Student: The target is a DUF38 domain-containing protein from Rotaria, possibly just one domain of it: MSNLEELTLHITIENRTAFIDGTHIYNEILVHMPRLRTFYFCISTDTHMDRLIRHLSRDDIQGTFTNIISEQVDCIVNYRYRSAMCHVFSLPFMFDSLKYIGNKFPTIIFNNVKILAVHDGVPFKHEFFIRIAWSFPLLKQLSVINLKPQSSIFDQLTSNDNQLYSIVEYPYLTLLRLEAVHIDYVEQFLNYTKTHLPRLTKLAVDYDQLTIVTENFTRDTTRLNCVNVKQLNINKTLVHSKDFYVYFPFL

The starting binder is a nanobody, numbered sequentially along its chain: QVQLQESGGGLVQAGGSLRLSCAASGSISGALELGWYRQAPGKEREQVAGIIYGSRTIYADSVKGRFTISRDNDTVYLQMNSLKPEDTAVYYCAAVFSIGDDDYNVIYYWGQGTQVTVSS

The predicted pose of the binder on its target:
């Protein structure tokens, strides 16, 4: 047993039958460190749904944090197709990465997070990306996984069809991965009237979706976010066109 | 509506290799999962391998380290190495799609199957 007064722990545990919660943390860590005064953590459980015995809510997990050193603790639970992710963490959040969060996450500012992956089986609306920009102001790398369209027929028929959207600003984003998305998300990020990416240098995207959204590399509103791209990862042999190199002058 | 067609099955000696292919007619870009399943005579159909959300691979314990699933555009592959007589089955390609606003309710599209027979 150590005389440690400070512990910092950023771990992901896979293939569990239960999420790591406050009871596990107390029994497996805190009882063994009686001199501990400061505990910064993000402990994640990334598991297959077939292995998970109980499907706990955020409130269920939050309720297990009754004997904690940190004054504030929070959690994010994200259930997806055949998988579940649970993050339990201390506040302020000290770590530079956070992965596989979805639409439901706490309204706090993650000042230190620079690498984020977002994944949900429920659509990401434009407002979600506004929330991400506010919650992760120093974001440098973003990966998006979402196969659901942003717009449904219901959304098109609502009285909100005319509303003005704020532009999503990611001033420090240098890498964007859109390899497993509905085409609406390619539109969301490349359309300069929706999103500004002034420092984007690396783009991973499906080539067919890219050609559709850019209108075969002739659409001006999707060009401005691409002008600084130096690395383009696509899933097809590159077809050389004059218009393509206007979009990607540094390739 | 997606139609799937398997190919590459056949007879092989134990220890040998086969590569199965699954060609899709129709889009599989929105599929939650692309997978390989197998069914031996008198047994239930079981999942062998899958690609979830286009990137995460999963394998049955009985084939880990021997089988590899991969995808190239609209074709899904299963590389089967170190084959055993127990691997003898009809192998089916599957594509799984959601049928709602979330991923809780799904529909499966199946191929017609390809026979793999491993002799001792």
């Amino acid at each position: 047993m150590s005389n440690l007064e400070e512990l910092t722990l950023h771990i992901t545990i896979e293939n569990r039958t239960a999420f790591i919660d406050g009871t596990h943390i107390y029994n497996e860590i805190l009882v063994h460190m009686p001199r501990l005064r400061t505990f910064y953590f993000c402990i994640s459980t990334d598991t297959h749904m077939d292995r998970l015995i109980r499907h706990l809510s955020r409130d269920d997990i939050q309720g297990t944090f009754t004997n904690i050193i940190s004054e504030q603790v929070d959690c994010i639970v994200n259930y997806r197709y055949r998988s579940a992710m649970c993050h339990v963490f201390s506040l302020p959040f000290m770590f530079d990465s956070l992965k596989y969060i979805g639409n439901k996450f706490p309204t706090i500012i993650f000042n230190n997070v620079k690498i984020l992956a977002v994944h949900d089986g429920v659509p990401f609306k434009h407002e979600f990306f506004i929330r991400i920009a506010w919650s992760f102001p120093l974001l440098k790398q973003l990966s998006v996984i979402n196969l659901k369209p942003q717009s449904s027929i219901f959304d098109q028929l609502t009285s909100n069809d005319n509303q003005l959207y704020s532009i999503v600003e990611y001033p420090y984003l240098t890498l964007l991965r859109l390899e497993a998305v509905h085409i609406d998300y390619v539109e969301q990020f490349l359309n300069y009237t929706k999103t500004h990416l002034p420092r984007l240098t690396k783009l991973a995207v499906d080539y067919d979706q890219l050609t559709i959204v850019t209108e075969n590399f002739t659409r001006d509103t999707t060009r401005l976010n691409c002008v600084n791209v130096k690395q383009l990862n696509i899933n097809k042999t590159l077809v050389h066109s004059k218009d393509f190199y206007v979009y990607f002058p540094f390739l | 509506q997606v139609q799937l067609q398997e190919s590459g099955g056949g007879l092989v000696q134990a220890g040998g290799s086969l590569r199965l292919s699954c060609a899709a007619s129709g889009s599989i870009s929105g599929a939650l999962e692309l997978g390989w399943y197998r069914q031996a005579p008198g047994k239930e159909r079981e999942q062998v391998a899958g690609i979830i959300y286009g990137s995460r691979t999963i394998y049955a314990d009985s084939v880990k380290g021997r089988f590899t699933i991969s995808r190239d555009n609209d074709t899904v592959y299963l590389q089967m190495n170190s084959l055993k007589p127990e691997d003898t089955a009809v192998y089916y390609c599957a594509a799984v799609f959601s049928i709602g606003d979330d991923d809780y309710n799904v529909i499966y599209y199946w191929g017609q199957g390809t026979q793999v027979t491993v002799s001792s």

How does it sit?

Tutor: It surrounds the target's Y81, using L32 and E33 from CDR1, I52 and Y53 from CDR2, and V96, D103 and V106 from CDR3. Binder E33 makes a salt bridge with the target's R82, which framework Q47 hydrogen-bonds. Binder S98 and the G100 backbone hydrogen-bond to target K148. All structures and outcomes here are computed, not measured.

Student: Is the first round, R56S with V96I, favourable for binding?

Tutor: No, it is predicted to be unfavourable. In CDR2, R56 grazes the target's H48 and S83, while V96 rests against Y81. The variant has no reliable pose, so neither swap can be singled out.

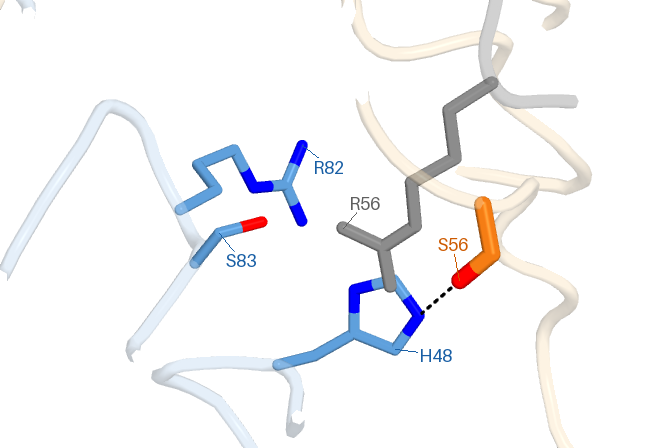
R56S near target H48, R82 and S83, with the old side chain gray, the new one orange and target residues blue. In every panel, a dashed line is a polar contact in that particular model; some don't hold up in repeat predictions, and the text doesn't count them.

Student: How would you rate D102S for affinity?

Tutor: Null, by the predictions. Either residue at this CDR3 position only brushes the target's G121, V122 and K148. Binder D103 gains a backbone-to-backbone hydrogen bond with G121, apparently too little to matter alone. We keep the starting design.

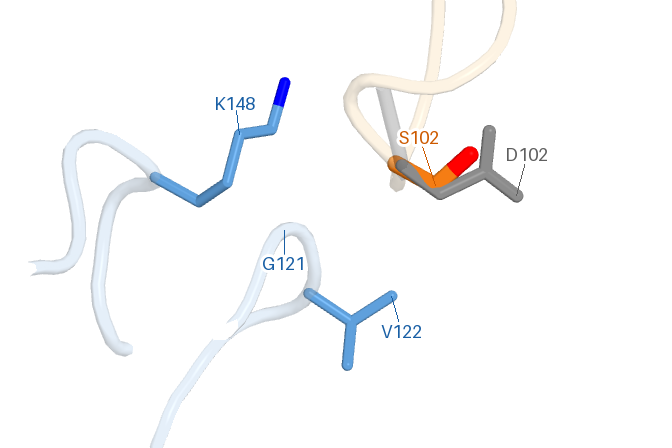
D102S beside target G121, V122 and K148.

Student: With S29T, Y53N and D103R, does binding drop?

Tutor: Yes, predicted binding drops, and the pose becomes uncertain. S29 in CDR1 only skims target L147, but Y53 lies against Y81, H119, I145 and L147, and D103 against Y81 and G121. Losing the ring or reversing the charge could each be costly.

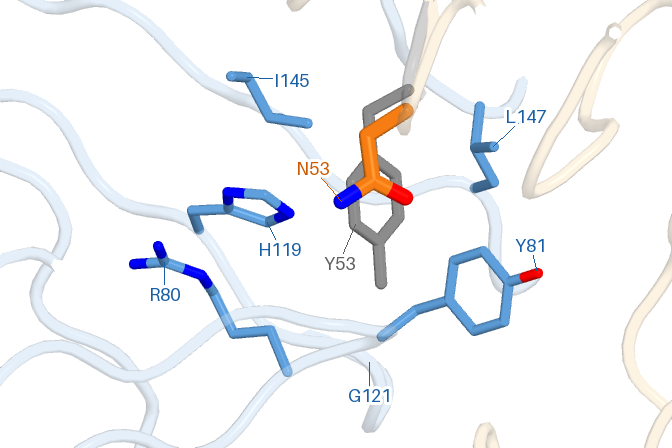
Y53N, laid onto the earlier design's pose, near target Y81, H119, I145 and L147.

Student: After S29R, I52F and D102S, does it bind more or less avidly?

Tutor: Neither; modelled binding is about the same. R29 reaches a salt bridge with target D206, F52 keeps the contacts with Y81 and R82, and the S102 backbone bonds to K148. Binder D103 gains hydrogen bonds, but Y53 leaves target Y81 and meets A180. Gains and losses may cancel, and nothing is kept.

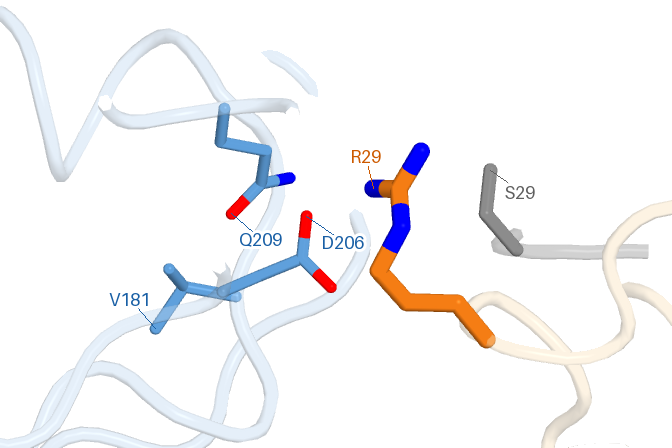
S29R with target V181, D206 and Q209.

Student: Is combining L32V, V96I and D102S favourable?

Tutor: Yes, it is predicted to be, and this becomes the best design so far. V32 still sits against target Y81, I96 touches it only lightly, and the S102 backbone bonds to K148. Binder D103 now meets R80 and bonds to the backbones of Y81 and G121, while Y53 loses its bond to Y81. Since D102S alone is neutral, reshaping around Y81 probably contributes.

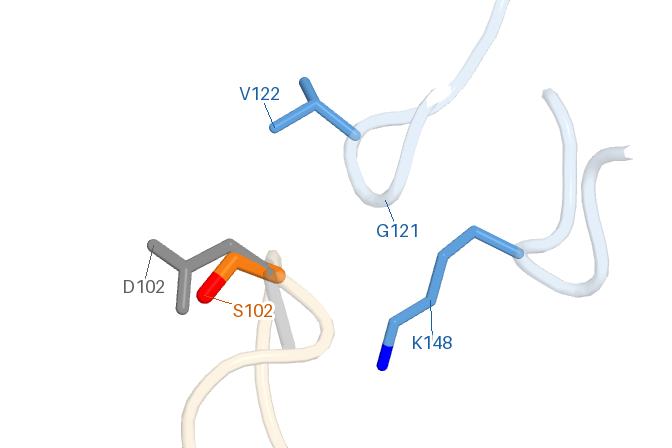
D102S alongside target G121, V122 and K148.

Student: What is your rating for D101S with S102R?

Tutor: Strongly negative for predicted affinity, with no dependable pose. Beforehand, D101 in CDR3 skirts the target's G121 to P123 and K148, and S102 bonds to K148. Removing an acid and adding an arginine near that lysine may cause repulsion.

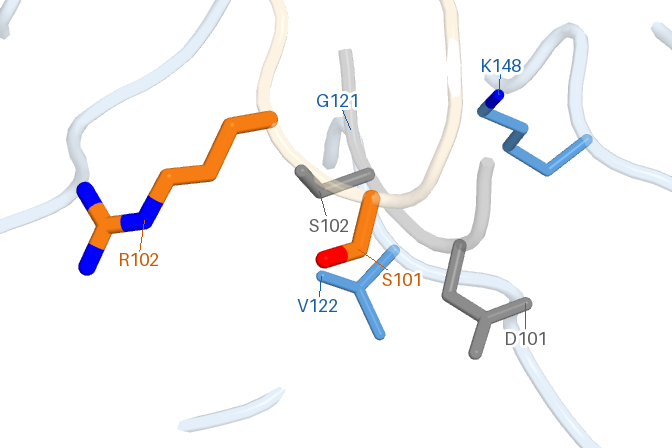
S102R and D101S, laid onto the earlier design's pose, near target G121, V122 and K148.

Student: Does binding fall with Y104L?

Tutor: No, it climbs in the predictions, so we carry L104 forward. The CDR3 tyrosine has no lasting contact, whereas leucine settles against target R80. Binder R56 loses both a salt bridge with D46 and an awkward closeness to the like-charged R80, and Y53 comes off Y81. The smaller side chain may simply fit better.

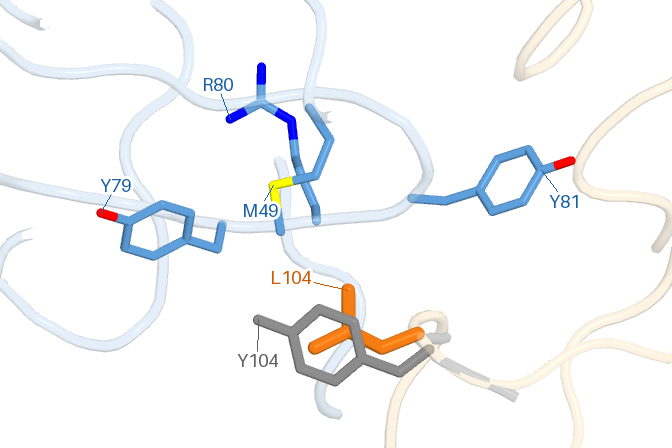
Y104L among target M49, Y79, R80 and Y81.

Student: Do D101E and L104A make it more or less avid?

Tutor: Apparently neither; computed binding hardly moves, so we keep neither swap. E101 preserves the charge and the same glancing contacts, while A104 gives up target R80. That suggests shedding the tyrosine matters more than leucine's own contact.

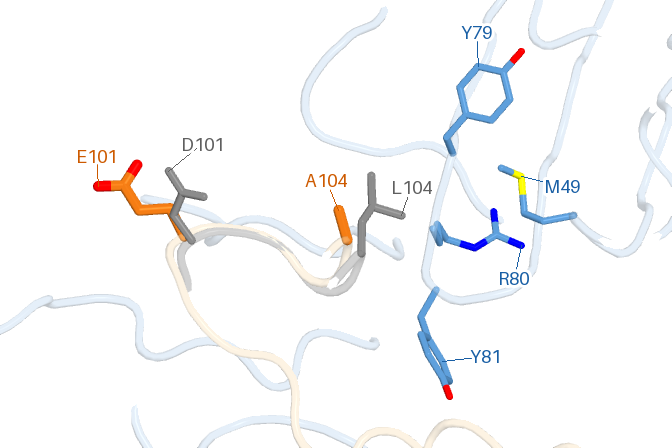
D101E and L104A, with target M49, Y79, R80 and Y81.

Student: Would V106T be a favourable change?

Tutor: It is predicted to be neutral, so valine stays. Threonine has a similar branched shape and also rests on target Y81, so this spot seems to tolerate a hydroxyl.

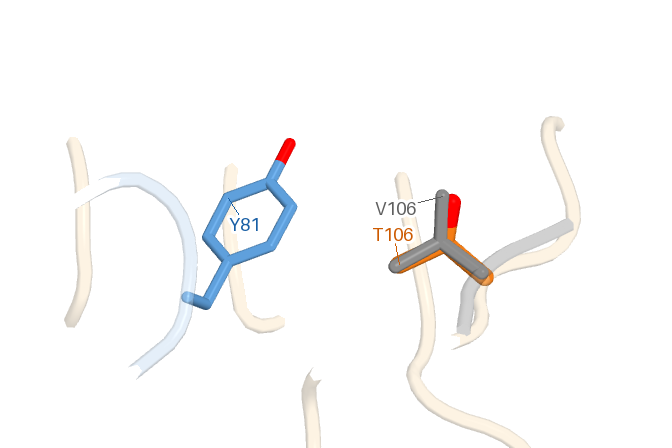
V106T next to target Y81.

Student: Are S29D, G100D and D101L together positive, negative or null?

Tutor: Heavily negative, the predictions say, and no trustworthy pose emerges. Binder S29 and D101 only graze the target, but the G100 backbone bonds to K148. Replacing glycine could distort that loop, although the other swaps may share the blame.

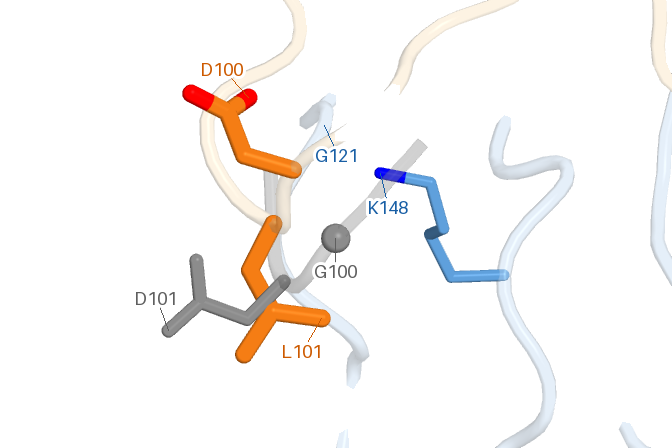
D101L and G100D near target G121 and K148.

Student: Does I58V lower binding?

Tutor: No, predicted binding holds steady. Both side chains at this CDR2 position just skim target H48 and R82, so trimming a methyl group changes little. We keep isoleucine.

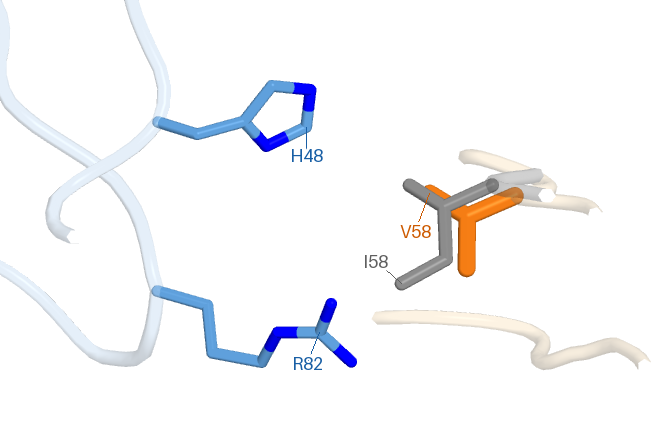
I58V by target H48 and R82.

Student: Is it more or less avid with T57I and N105E?

Tutor: More avid, according to the modelling, and both swaps join the best design so far. Neither 57 in CDR2 nor 105 in CDR3 touches the target consistently, before or after, so the contacts don't explain the gain.

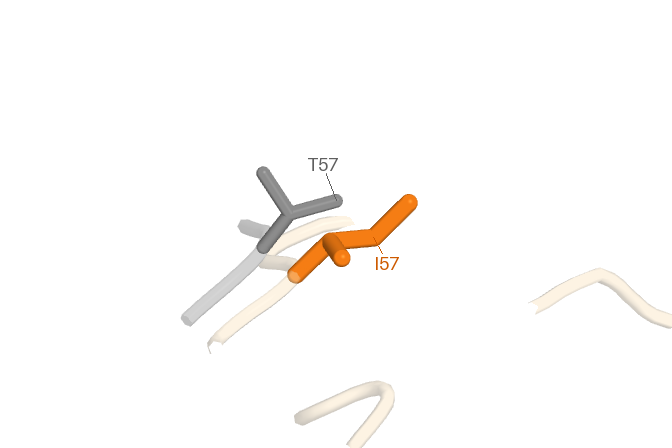
T57I, with no target residue close enough to draw.

Student: Is I58V favourable when paired with I107K?

Tutor: Yes, the pair is predicted to help, and we keep both. V58 again skims target H48 and R82, and position 107 in CDR3 has no stable contact with either side chain. The earlier neutral result for I58V points toward the lysine, though the background has changed and the contacts offer no reason.

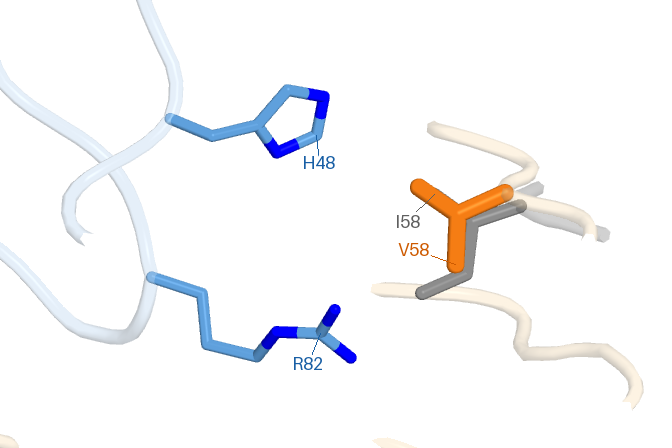
I58V close to target H48 and R82.

Student: How do V58F and S98D rate?

Tutor: Negative for predicted affinity. F58 grazes only target R82, and D98 turns a hydrogen bond with K148 into a salt bridge. Binder Y53 and L104 gain contact with Y81, but D103 loses its hold on R80 and Y81, and R56 approaches the like-charged R80. Those costs may outweigh the bridge.

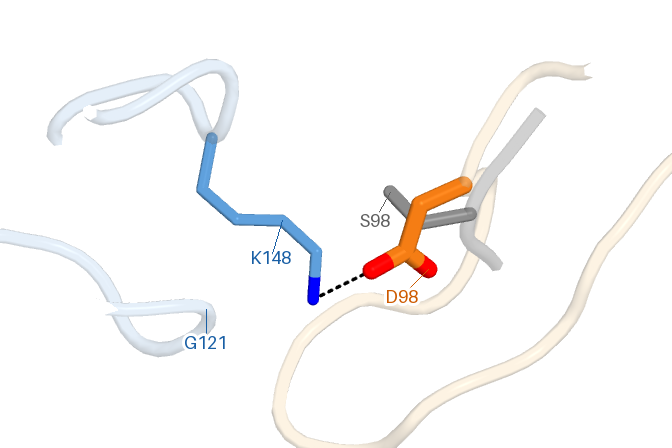
S98D with target G121 and K148.

Student: Does binding drop if we go back with S102D and L104Y?

Tutor: Yes, it is predicted to drop sharply. Where S102 by now only brushes target K148, the D102 backbone bonds to it, and binder Y53 regains Y81. However, D103 loses its backbone bond with G121, and Y104 merely grazes Y79 where leucine rests on R80. Given the earlier single swaps, the tyrosine is the likelier cause.

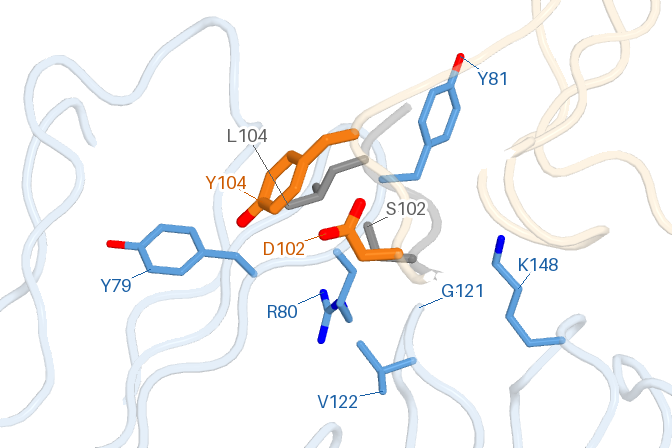
S102D and L104Y near target Y79, R80, G121 and K148.

Student: After S29A and E33D, is binding more or less avid?

Tutor: Less avid, the predictions suggest. A29 skims target L147 as serine does, and D33 keeps the hydrogen bond and packing with Y81 and the salt bridge with R82. The contacts don't account for the loss, though the shorter acid might reach less comfortably.

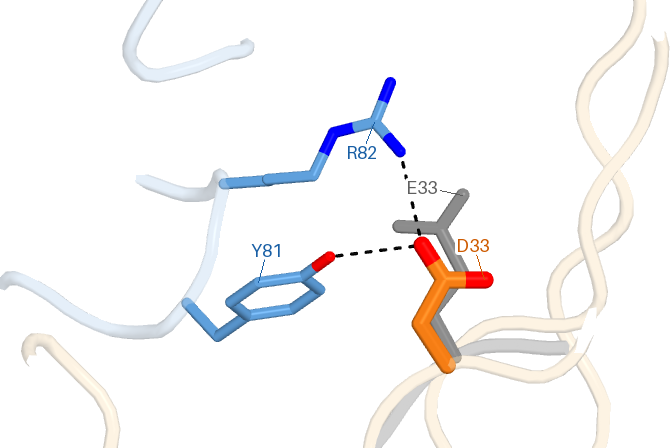
E33D facing target Y81 and R82.

Student: Which design is best overall?

Tutor: The one carrying L32V, T57I, I58V, V96I, D102S, Y104L, N105E and I107K. It is predicted to bind far better than the start, with moderate confidence in its interface. Its sequence is: QVQLQESGGGLVQAGGSLRLSCAASGSISGAVELGWYRQAPGKEREQVAGIIYGSRIVYADSVKGRFTISRDNDTVYLQMNSLKPEDTAVYYCAAIFSIGDSDLEVKYYWGQGTQVTVSS

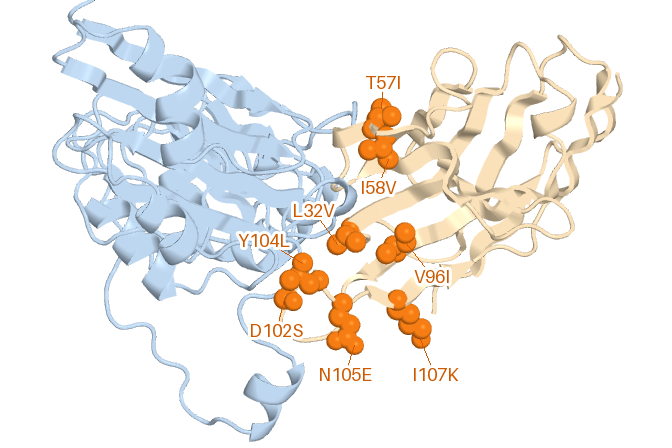
The final complex, with the target pale blue, the binder pale orange and side chains that differ from the start as orange spheres.

Student: So what does this target want from a binder?

Tutor: The predictions favour surrounding target Y81 with modest, mostly nonpolar side chains at binder positions 32, 52, 96 and 106. Target R82 is met by glutamate at 33 and glutamine at 47, the H119, I145 and L147 patch by tyrosine at 53, and S83 by arginine at 56. Several of these are retained without being tested alone.

In CDR3, the favoured design has S98 and G100 bonding to target K148, an acid at 101, serine at 102, and D103 against R80, Y81 and G121. Leucine at 104 is preferred, with alanine apparently tolerated. The swaps at 57, 105 and 107 accompany predicted gains without steady contact.

The predictions argue against tyrosine at 104 and, less certainly because the swaps come in groups, against arginine at 102 or 103, replacing G100, or shortening E33, Y53 or R56. Neither the salt bridge from 29 nor the one from 98 comes with better predicted binding, so judge a new contact by what happens to the rest of the interface.